The target is a DUF2442 domain-containing protein from Bacillota.

Target sequence: MVQIKEVIPQEDYLLEVILNNGSSISLNMKSRLNTVRFRMLADQEFFRKVTSDGRFVSWGDEVEISVSEVFQLAQK

Starting binder: GEERLRIVAEENGIRLVASSPLARELEEQYEILRRRGDEARFEAEVERIRRRASPAERERLDTAVAIMLGAWRGRNQ

Backbone model:
């Protein structure tokens, strides 16, 4: 089962999502900051407070992305 | 070693950052066959590459392939 090992916020709204299988996905959130769901991430201090519990990427209680959704976002 | 495969989705394609020869081959085939629109051939090349990979490298390559195919098919819808 693919799980998130670590999430690392980077410059310019890039998010590195490190998986437990040795792959990582460089996810660009910048193009999504104009959506209702992700607009709060435009605040860089908030964006950098990202966490993960292995199954989700979370910013507080406000924004949550599942592993499956990380793949979907990388596909666009 | 313990090479990582970093998958980078850009506006003009999917780029792979790794030292693995098989990952480079996958990226090359994706770029060529995506431009030609030849998805069936790409899937055949993926299988050829997968058979040459160790189980660990195969897992990393499969992650990249899932993203590449998703991007390819989303563009055609």
């Amino acid at each position: 089962m693919v799980q998130i090992k670590e999430v690392i916020p980077q410059e310019d709204y890039l998010l590195e999502v490190i998986l437990n299988n040795g792959s990582s996905i460089s996810l660009n959130m910048k193009s999504r900051l104009n959506t209702v769901r992700f607009r709060m991430l435009a605040d860089q201090e908030f964006f950098r407070k990202v966490t993960s519990d292995g199954r989700f990427v979370s910013w507080g209680d406000e924004v949550e992305i599942s592993v499956s959704e990380v793949f979907q976002l990388a596909q666009k | 070693g313990e090479e990582r495969l970093r998958i980078v989705a850009e506006e003009n394609g999917i780029r792979l950052v790794a030292s693995s020869p098989l990952a480079r081959e996958l990226e090359e085939q994706y770029e060529i066959l995506r431009r030609r629109g030849d998805e069936a051939r790409f899937e055949a090349e993926v299988e050829r590459i997968r058979r040459r990979a160790s189980p660990a490298e195969r897992e990393r390559l499969d992650t990249a392939v899932a993203i590449m195919l998703g991007a390819w098919r989303g563009r055609n819808q």

Every structure and binding outcome here is predicted by computation, and none has been measured.

Does Ile67Leu/Gly70Arg, in the binder's third helix, reduce its predicted affinity for the target?

Prediction: Yes, it reduces it. Neither the starting design nor this variant can be placed on the target with confidence, so there are no contacts to explain the difference. The starting design remains the incumbent, the best design so far and the one that receives the next mutations.

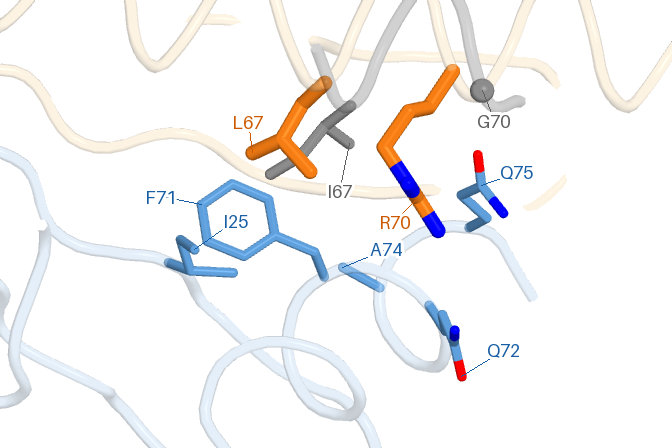
Ile67Leu/Gly70Arg, with the old side chains in gray, the new ones in orange, and target Ile25, Phe71, Gln72, Ala74 and Gln75 in blue. These views use one predicted model apiece and draw its polar contacts as dashes; the text goes by what most predictions agree on, which may be fewer bonds.

Would you expect Glu59Asp/Ala66Tyr, also in the third helix, to help this binder engage the target?

Prediction: Yes, it should help greatly. The binder now has a credible position on the target. Its Tyr66 packs against target Phe71 and makes a backbone hydrogen bond to target Gln75, while its Asp59 only grazes target Asn21. Aromatic packing is a plausible source of the gain, but the mutations are not tested separately. Both pass into the new incumbent.

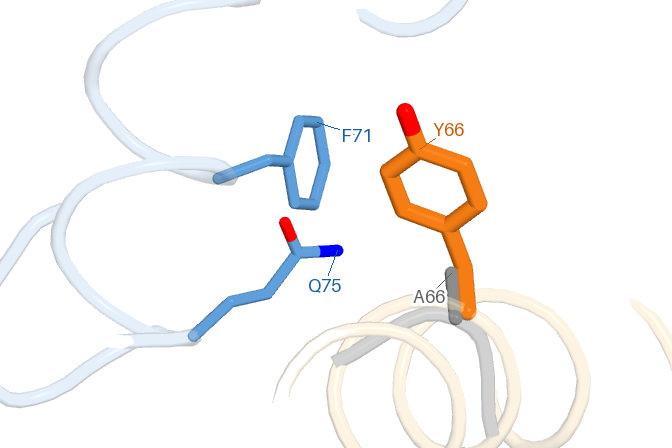
Ala66Tyr with target Phe71 and Gln75.

What's the binding outcome of Val8His, in the binder's first strand?

Prediction: A reduction. Valine and histidine both rest against target Ser26, so the contacts do not explain it. Valine's branched side chain favors an extended backbone and may support the strand better. Val8 stays.

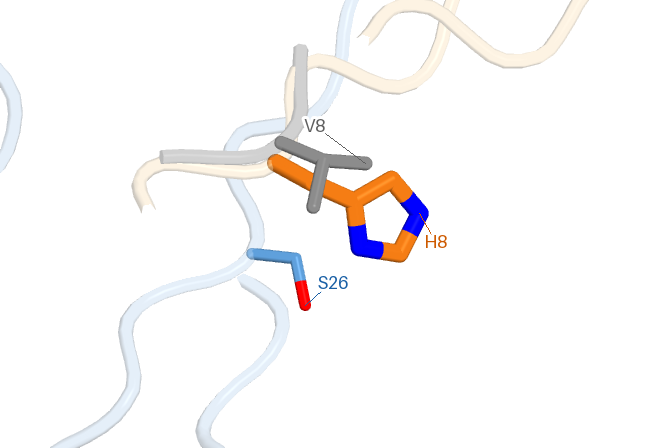
Val8His with target Ser26.

Does Ile14Lys, in the second strand, lower the binder's modelled affinity?

Prediction: Yes, it lowers it sharply. Binder Ile14 only brushes target Ala74, yet with lysine there is no reliable placement at all. So light a contact seems too little to explain the loss, and the cost may come from putting a charge where the fold needs a nonpolar group. The incumbent stands.

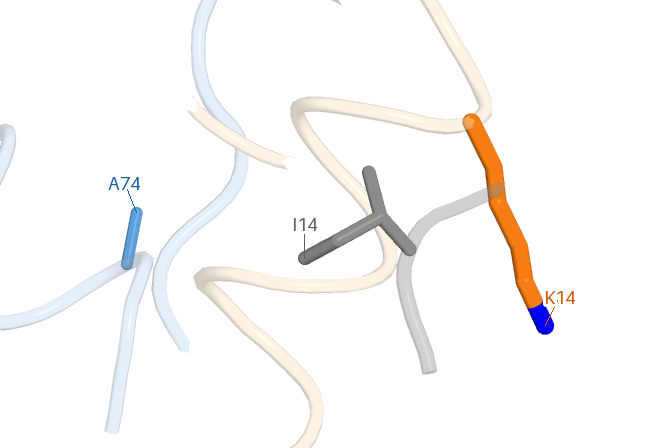
Ile14Lys, laid onto the incumbent's pose, with target Ala74.

Would you expect Arg60His, in the third helix, to help the binder engage?

Prediction: No, it should hinder engagement severely. Binder Arg60 lies against target Asn21 and Gly22 and makes a backbone hydrogen bond to target Ser23. The variant has no dependable pose, perhaps because a short, rigid ring cannot cover the surface that arginine's long, flexible chain reaches. Arg60 stays.

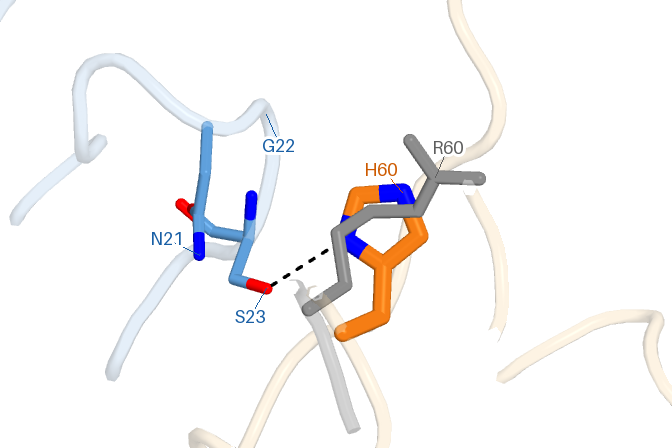
Arg60His with target Asn21, Gly22 and Ser23.

What happens to binding with Arg60Gly/Ile67Val, both in the third helix?

Prediction: A large reduction. In the incumbent, Ile67 packs against a nonpolar patch formed by target Ile25, Phe71 and Ala74. Valine shortens that side chain, while glycine removes the one lying against target Asn21 and Gly22. Either loss could explain why the variant no longer docks convincingly, and neither mutation is kept.

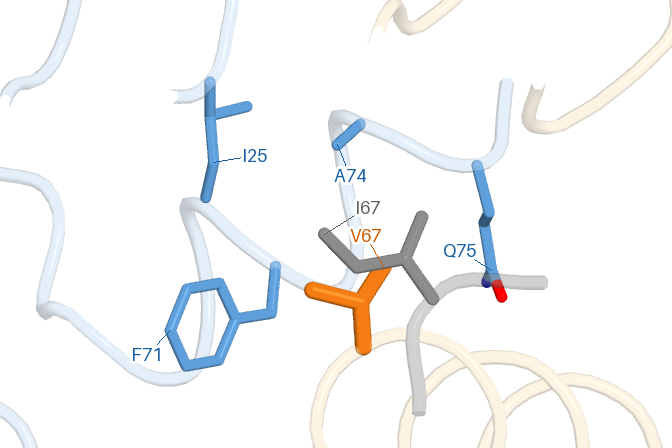
Ile67Val with target Ile25, Phe71, Ala74 and Gln75.

Does Ile67Asn reduce the binder's computed affinity for the target?

Prediction: Yes, by a wide margin. The variant has no trustworthy bound position. Asparagine is close to isoleucine in size, but its amide needs hydrogen-bond partners, which the side chains of target Ile25, Phe71 and Ala74 cannot supply. The likely lesson is that this patch needs a hydrophobic partner. The binder keeps Ile67.

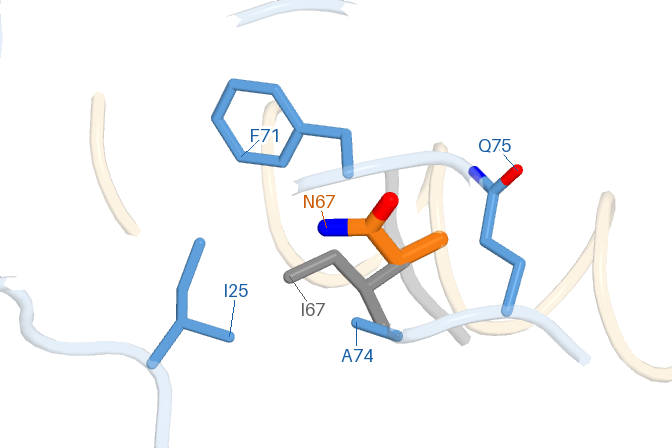
Ile67Asn, laid onto the incumbent's pose, with target Ile25, Phe71, Ala74 and Gln75.

Would you expect Val8Glu/Gly70Ala, in the first strand and third helix, to improve engagement?

Prediction: No, it should hinder it greatly. In the incumbent, Val8 packs against target Ser26 and Gly70 lightly touches target Gln75. The variant adds a charge at one site and a methyl group at the other, and cannot be placed reliably. This comparison cannot divide the blame, and both mutations are dropped.

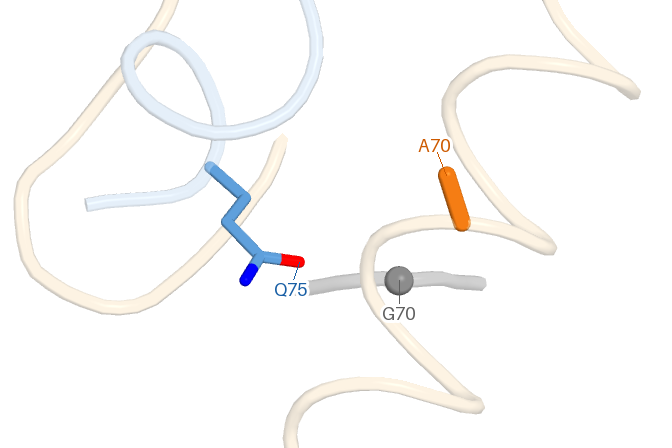
Gly70Ala with target Gln75.

What's the binding outcome of Ala18Ser, in a loop of the binder?

Prediction: An improvement. Neither alanine nor serine makes lasting contact with the target, so the interface offers no explanation. The new hydroxyl might steady the loop or suit its exposure to water, though that is conjecture. Ser18 joins Asp59 and Tyr66 in the incumbent.

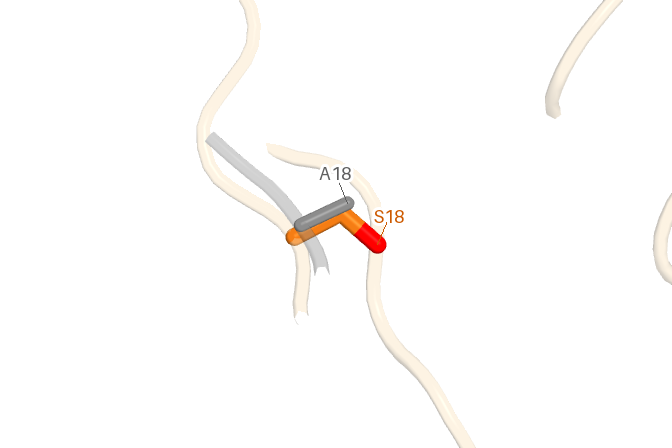
Ala18Ser, with no target residue close enough to draw.

Does Leu5Ala/Ile7Lys, in the first strand, weaken the binder's predicted affinity?

Prediction: Yes, it weakens it greatly. The incumbent pairs with the target backbone to backbone, as strands do in a sheet: its Leu5 bonds to target Gly22 and Ser24, and its Ile7 to target Ser24 and Ser26. Ile7 also packs against target Ile25. Alanine and lysine could make the same backbone bonds, yet no convincing pose remains, suggesting that one or both hydrophobic side chains hold the strand in place. The incumbent is unchanged.

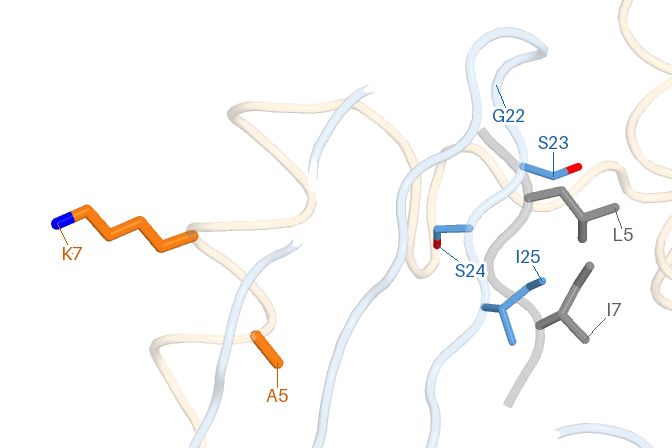
Leu5Ala/Ile7Lys, laid onto the incumbent's pose, with target Gly22, Ser23, Ser24 and Ile25.

Would you expect Gly70Ala alone to help this binder engage the target?

Prediction: No, it should hinder engagement severely. Binder Gly70 only skims target Gln75, but one added methyl group leaves the binder without a dependable placement. There may be no room for a side chain here, either against the target or within the binder. This mutation could also account for the Val8Glu/Gly70Ala result, leaving the glutamate's effect unknown. Gly70 stays.

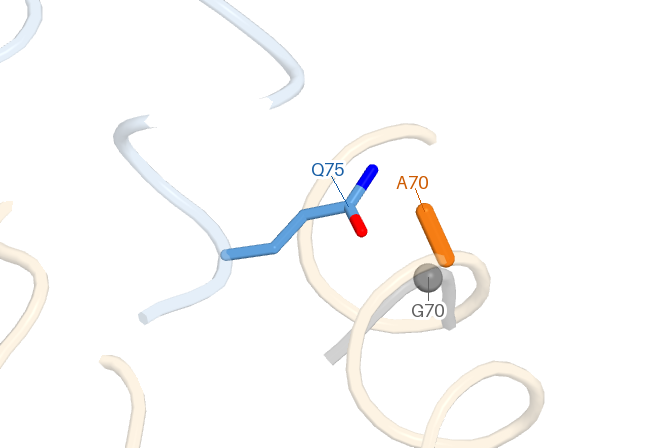
Gly70Ala as a single mutation, with target Gln75.

How does binding fare with Arg6Ser/Thr63Phe, in the first strand and third helix?

Prediction: A reduction. Binder Ser6 gains a hydrogen bond to target Ser24, where arginine only grazes target Glu16, Ser24 and Ser26. Binder Phe63 keeps threonine's packing against target Ser23 and Phe71 and adds Leu19 and Ile25, but gives up the hydrogen bond to target Asn21.

Its neighbors change too. Binder Arg60 loses its packing against target Asn21 and its backbone bond to target Ser23, and binder Ile67 trades target Ile25 for Gln75. The bulky ring may win its contacts by displacing the helix, although its effect is not isolated. Neither mutation is kept.

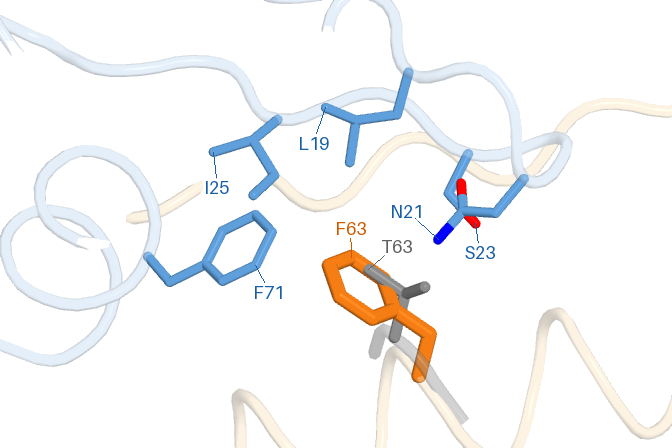
Thr63Phe with target Leu19, Asn21, Ser23, Ile25 and Phe71.

Does Arg4Gln/Val8Leu, in the first strand and the loop before it, reduce the binder's expected affinity?

Prediction: Yes, it reduces it. In the binder's loop, Arg4 brushes target Ile18 and Gly22, whereas glutamine brushes only Gly22. In its strand, Leu8 makes just glancing contact with target Ser26, where valine packs. This fits a preference for valine, as Val8His suggests, but either mutation could be responsible. The incumbent holds.

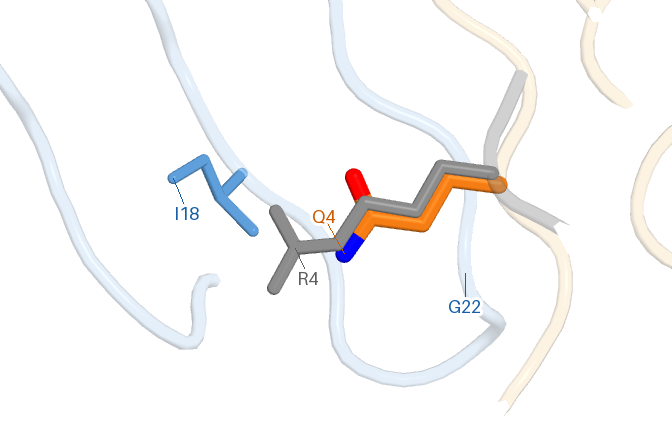
Arg4Gln with target Ile18 and Gly22.

Would you expect Glu47Arg, in the second helix, to help the binder engage?

Prediction: No, engagement seems unaffected. Neither residue touches the target consistently, which probably explains why even a charge reversal matters so little. The binder keeps Glu47.

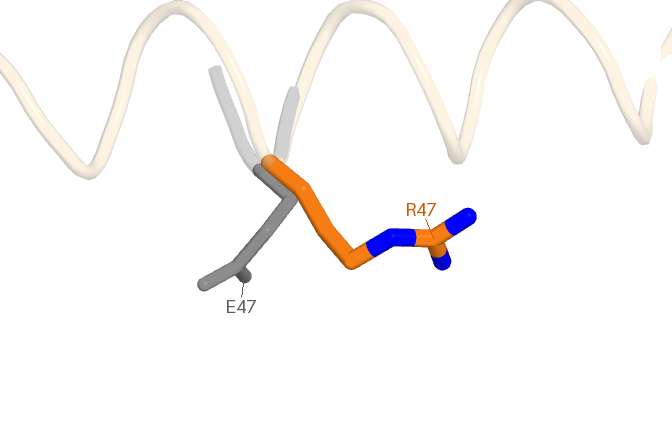
Glu47Arg, with no target residue near enough to show.

What's the binding outcome of Glu28Arg, in the first helix?

Prediction: No meaningful shift. Binder position 28 has no persistent target contact with either side chain. Elsewhere, binder Arg75 gains a hydrogen bond to the backbone of target Lys76, but no clear benefit follows and the mutation is not adopted.

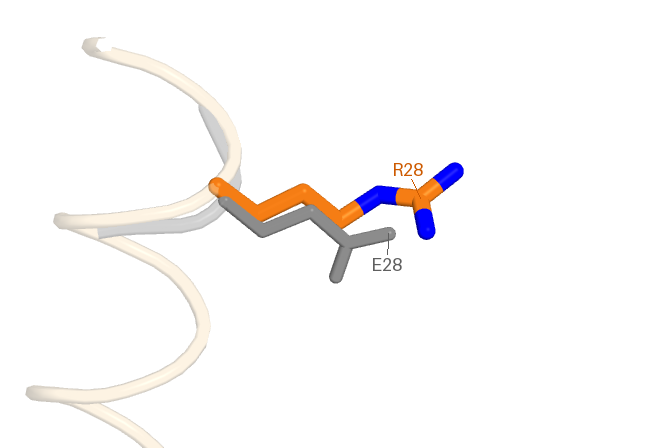
Glu28Arg, with no target residue within drawing range.

Does Ala71Ser, in the third helix, lower the binder's predicted affinity?

Prediction: No, it leaves it about as it is. Both residues pack against target Gln75, and serine adds a hydrogen bond to that residue's backbone. A hydroxyl must give up water to make such a bond, which may cancel the gain. The binder keeps Ala71.

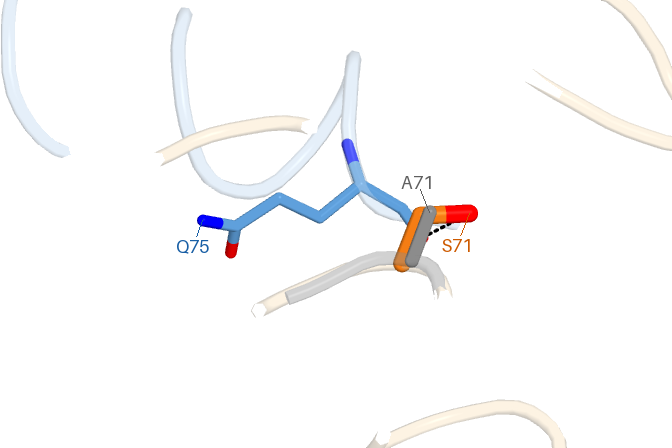
Ala71Ser with target Gln75.

Would you expect Arg6Gly/Ala71Ser to help this binder engage the target?

Prediction: No, engagement looks much the same. Binder Gly6 keeps only a faint contact with target Ser24, losing arginine's light touches on target Glu16 and Ser26. Binder Ser71 packs against target Gln75, this time without the hydrogen bond. The arginine side chain appears to contribute little in this incumbent, and neither mutation is carried forward.

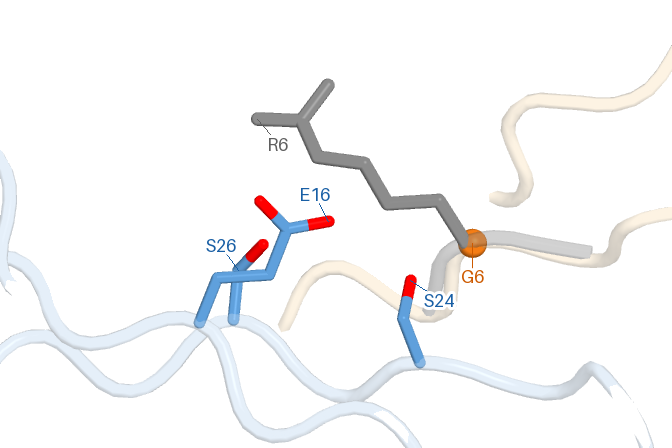
Arg6Gly with target Glu16, Ser24 and Ser26.

What does Ala9Pro, in the first strand, do to binding?

Prediction: It improves it. Binder Pro9 keeps alanine's packing against target Ala74 but loses the backbone-to-backbone hydrogen bond with target Ser26, consistent with proline's lack of an amide hydrogen. Meanwhile, binder Arg6 gains a hydrogen bond to that same serine. Proline often disrupts strands, but here its ring may fix the backbone in a useful shape. The variant becomes the incumbent.

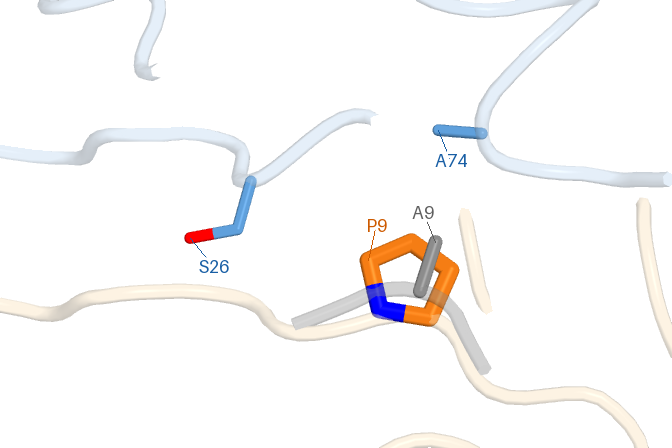
Ala9Pro with target Ser26 and Ala74.

Does Ile14Val, in the second strand, reduce the binder's modelled affinity?

Prediction: No, it leaves it essentially unchanged. In this background neither residue holds a steady contact with the target, though binder Pro9 gains packing against target Ile25. Set beside Ile14Lys, the result suggests that nonpolar character matters more here than exact size. Ile14 stays.

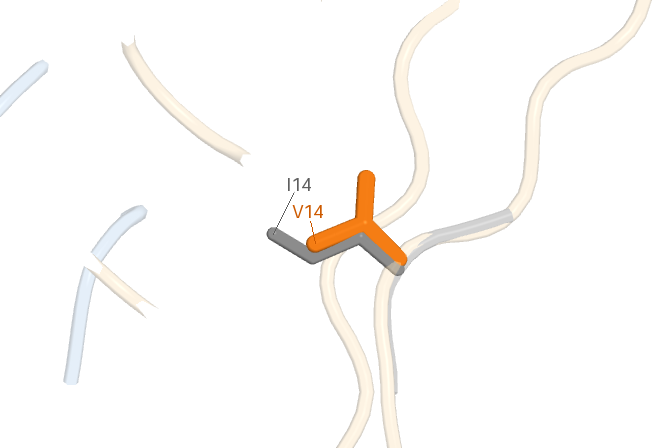
Ile14Val, with no target residue close enough to appear.

The best design overall is Ala9Pro/Ala18Ser/Glu59Asp/Ala66Tyr. It has a confidently modelled interface and is predicted to bind far better than the starting design.

Final binder: GEERLRIVPEENGIRLVSSSPLARELEEQYEILRRRGDEARFEAEVERIRRRASPAERDRLDTAVYIMLGAWRGRNQ

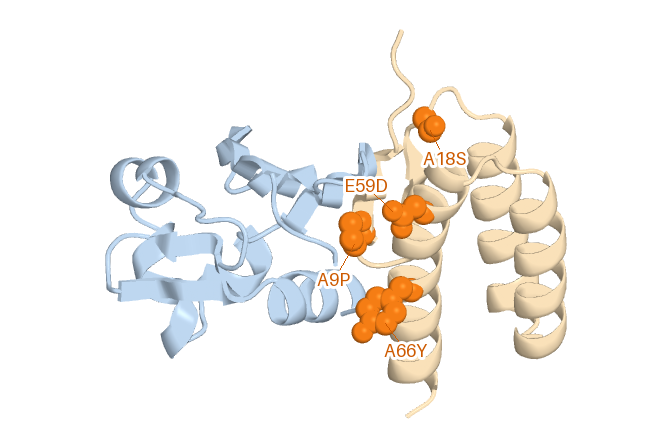
The whole final complex, with the target in pale blue, the binder in pale orange and the side chains that differ from the start as orange spheres.

The predictions favor a binder that meets this target with a strand and a helix. In the strand, binder Leu5 and Ile7 pair with the backbone of target Gly22, Ser24 and Ser26, and are best kept large and hydrophobic. Valine is the favored residue at binder position 8, against target Ser26, and proline at position 9, against target Ala74. Binder Arg6 ends up packing against target Glu16 and bonding to Ser26, though it seems dispensable before the proline arrives.

Along the helix, the predictions favor the long Arg60 over target Asn21 and Gly22, the small, polar Thr63 bonding to target Asn21, and the hydrophobic Ile67 on target Ile25, Phe71 and Ala74. They also favor the binder's aromatic Tyr66 against target Phe71, introduced together with Asp59. Beside target Gln75, binder position 70 does best as glycine, while position 71 accepts alanine or serine. Away from the interface, serine is preferred to alanine at binder position 18.

The changes to avoid in the binder, on these predictions, are a polar residue at 67, a charge at 14, a shorter side chain at 60, even a small side chain at 70, and possibly a bulky ring at 63. Extra contacts alone do not ensure better predicted binding, so judge each mutation by how well the strand and helix stay seated together.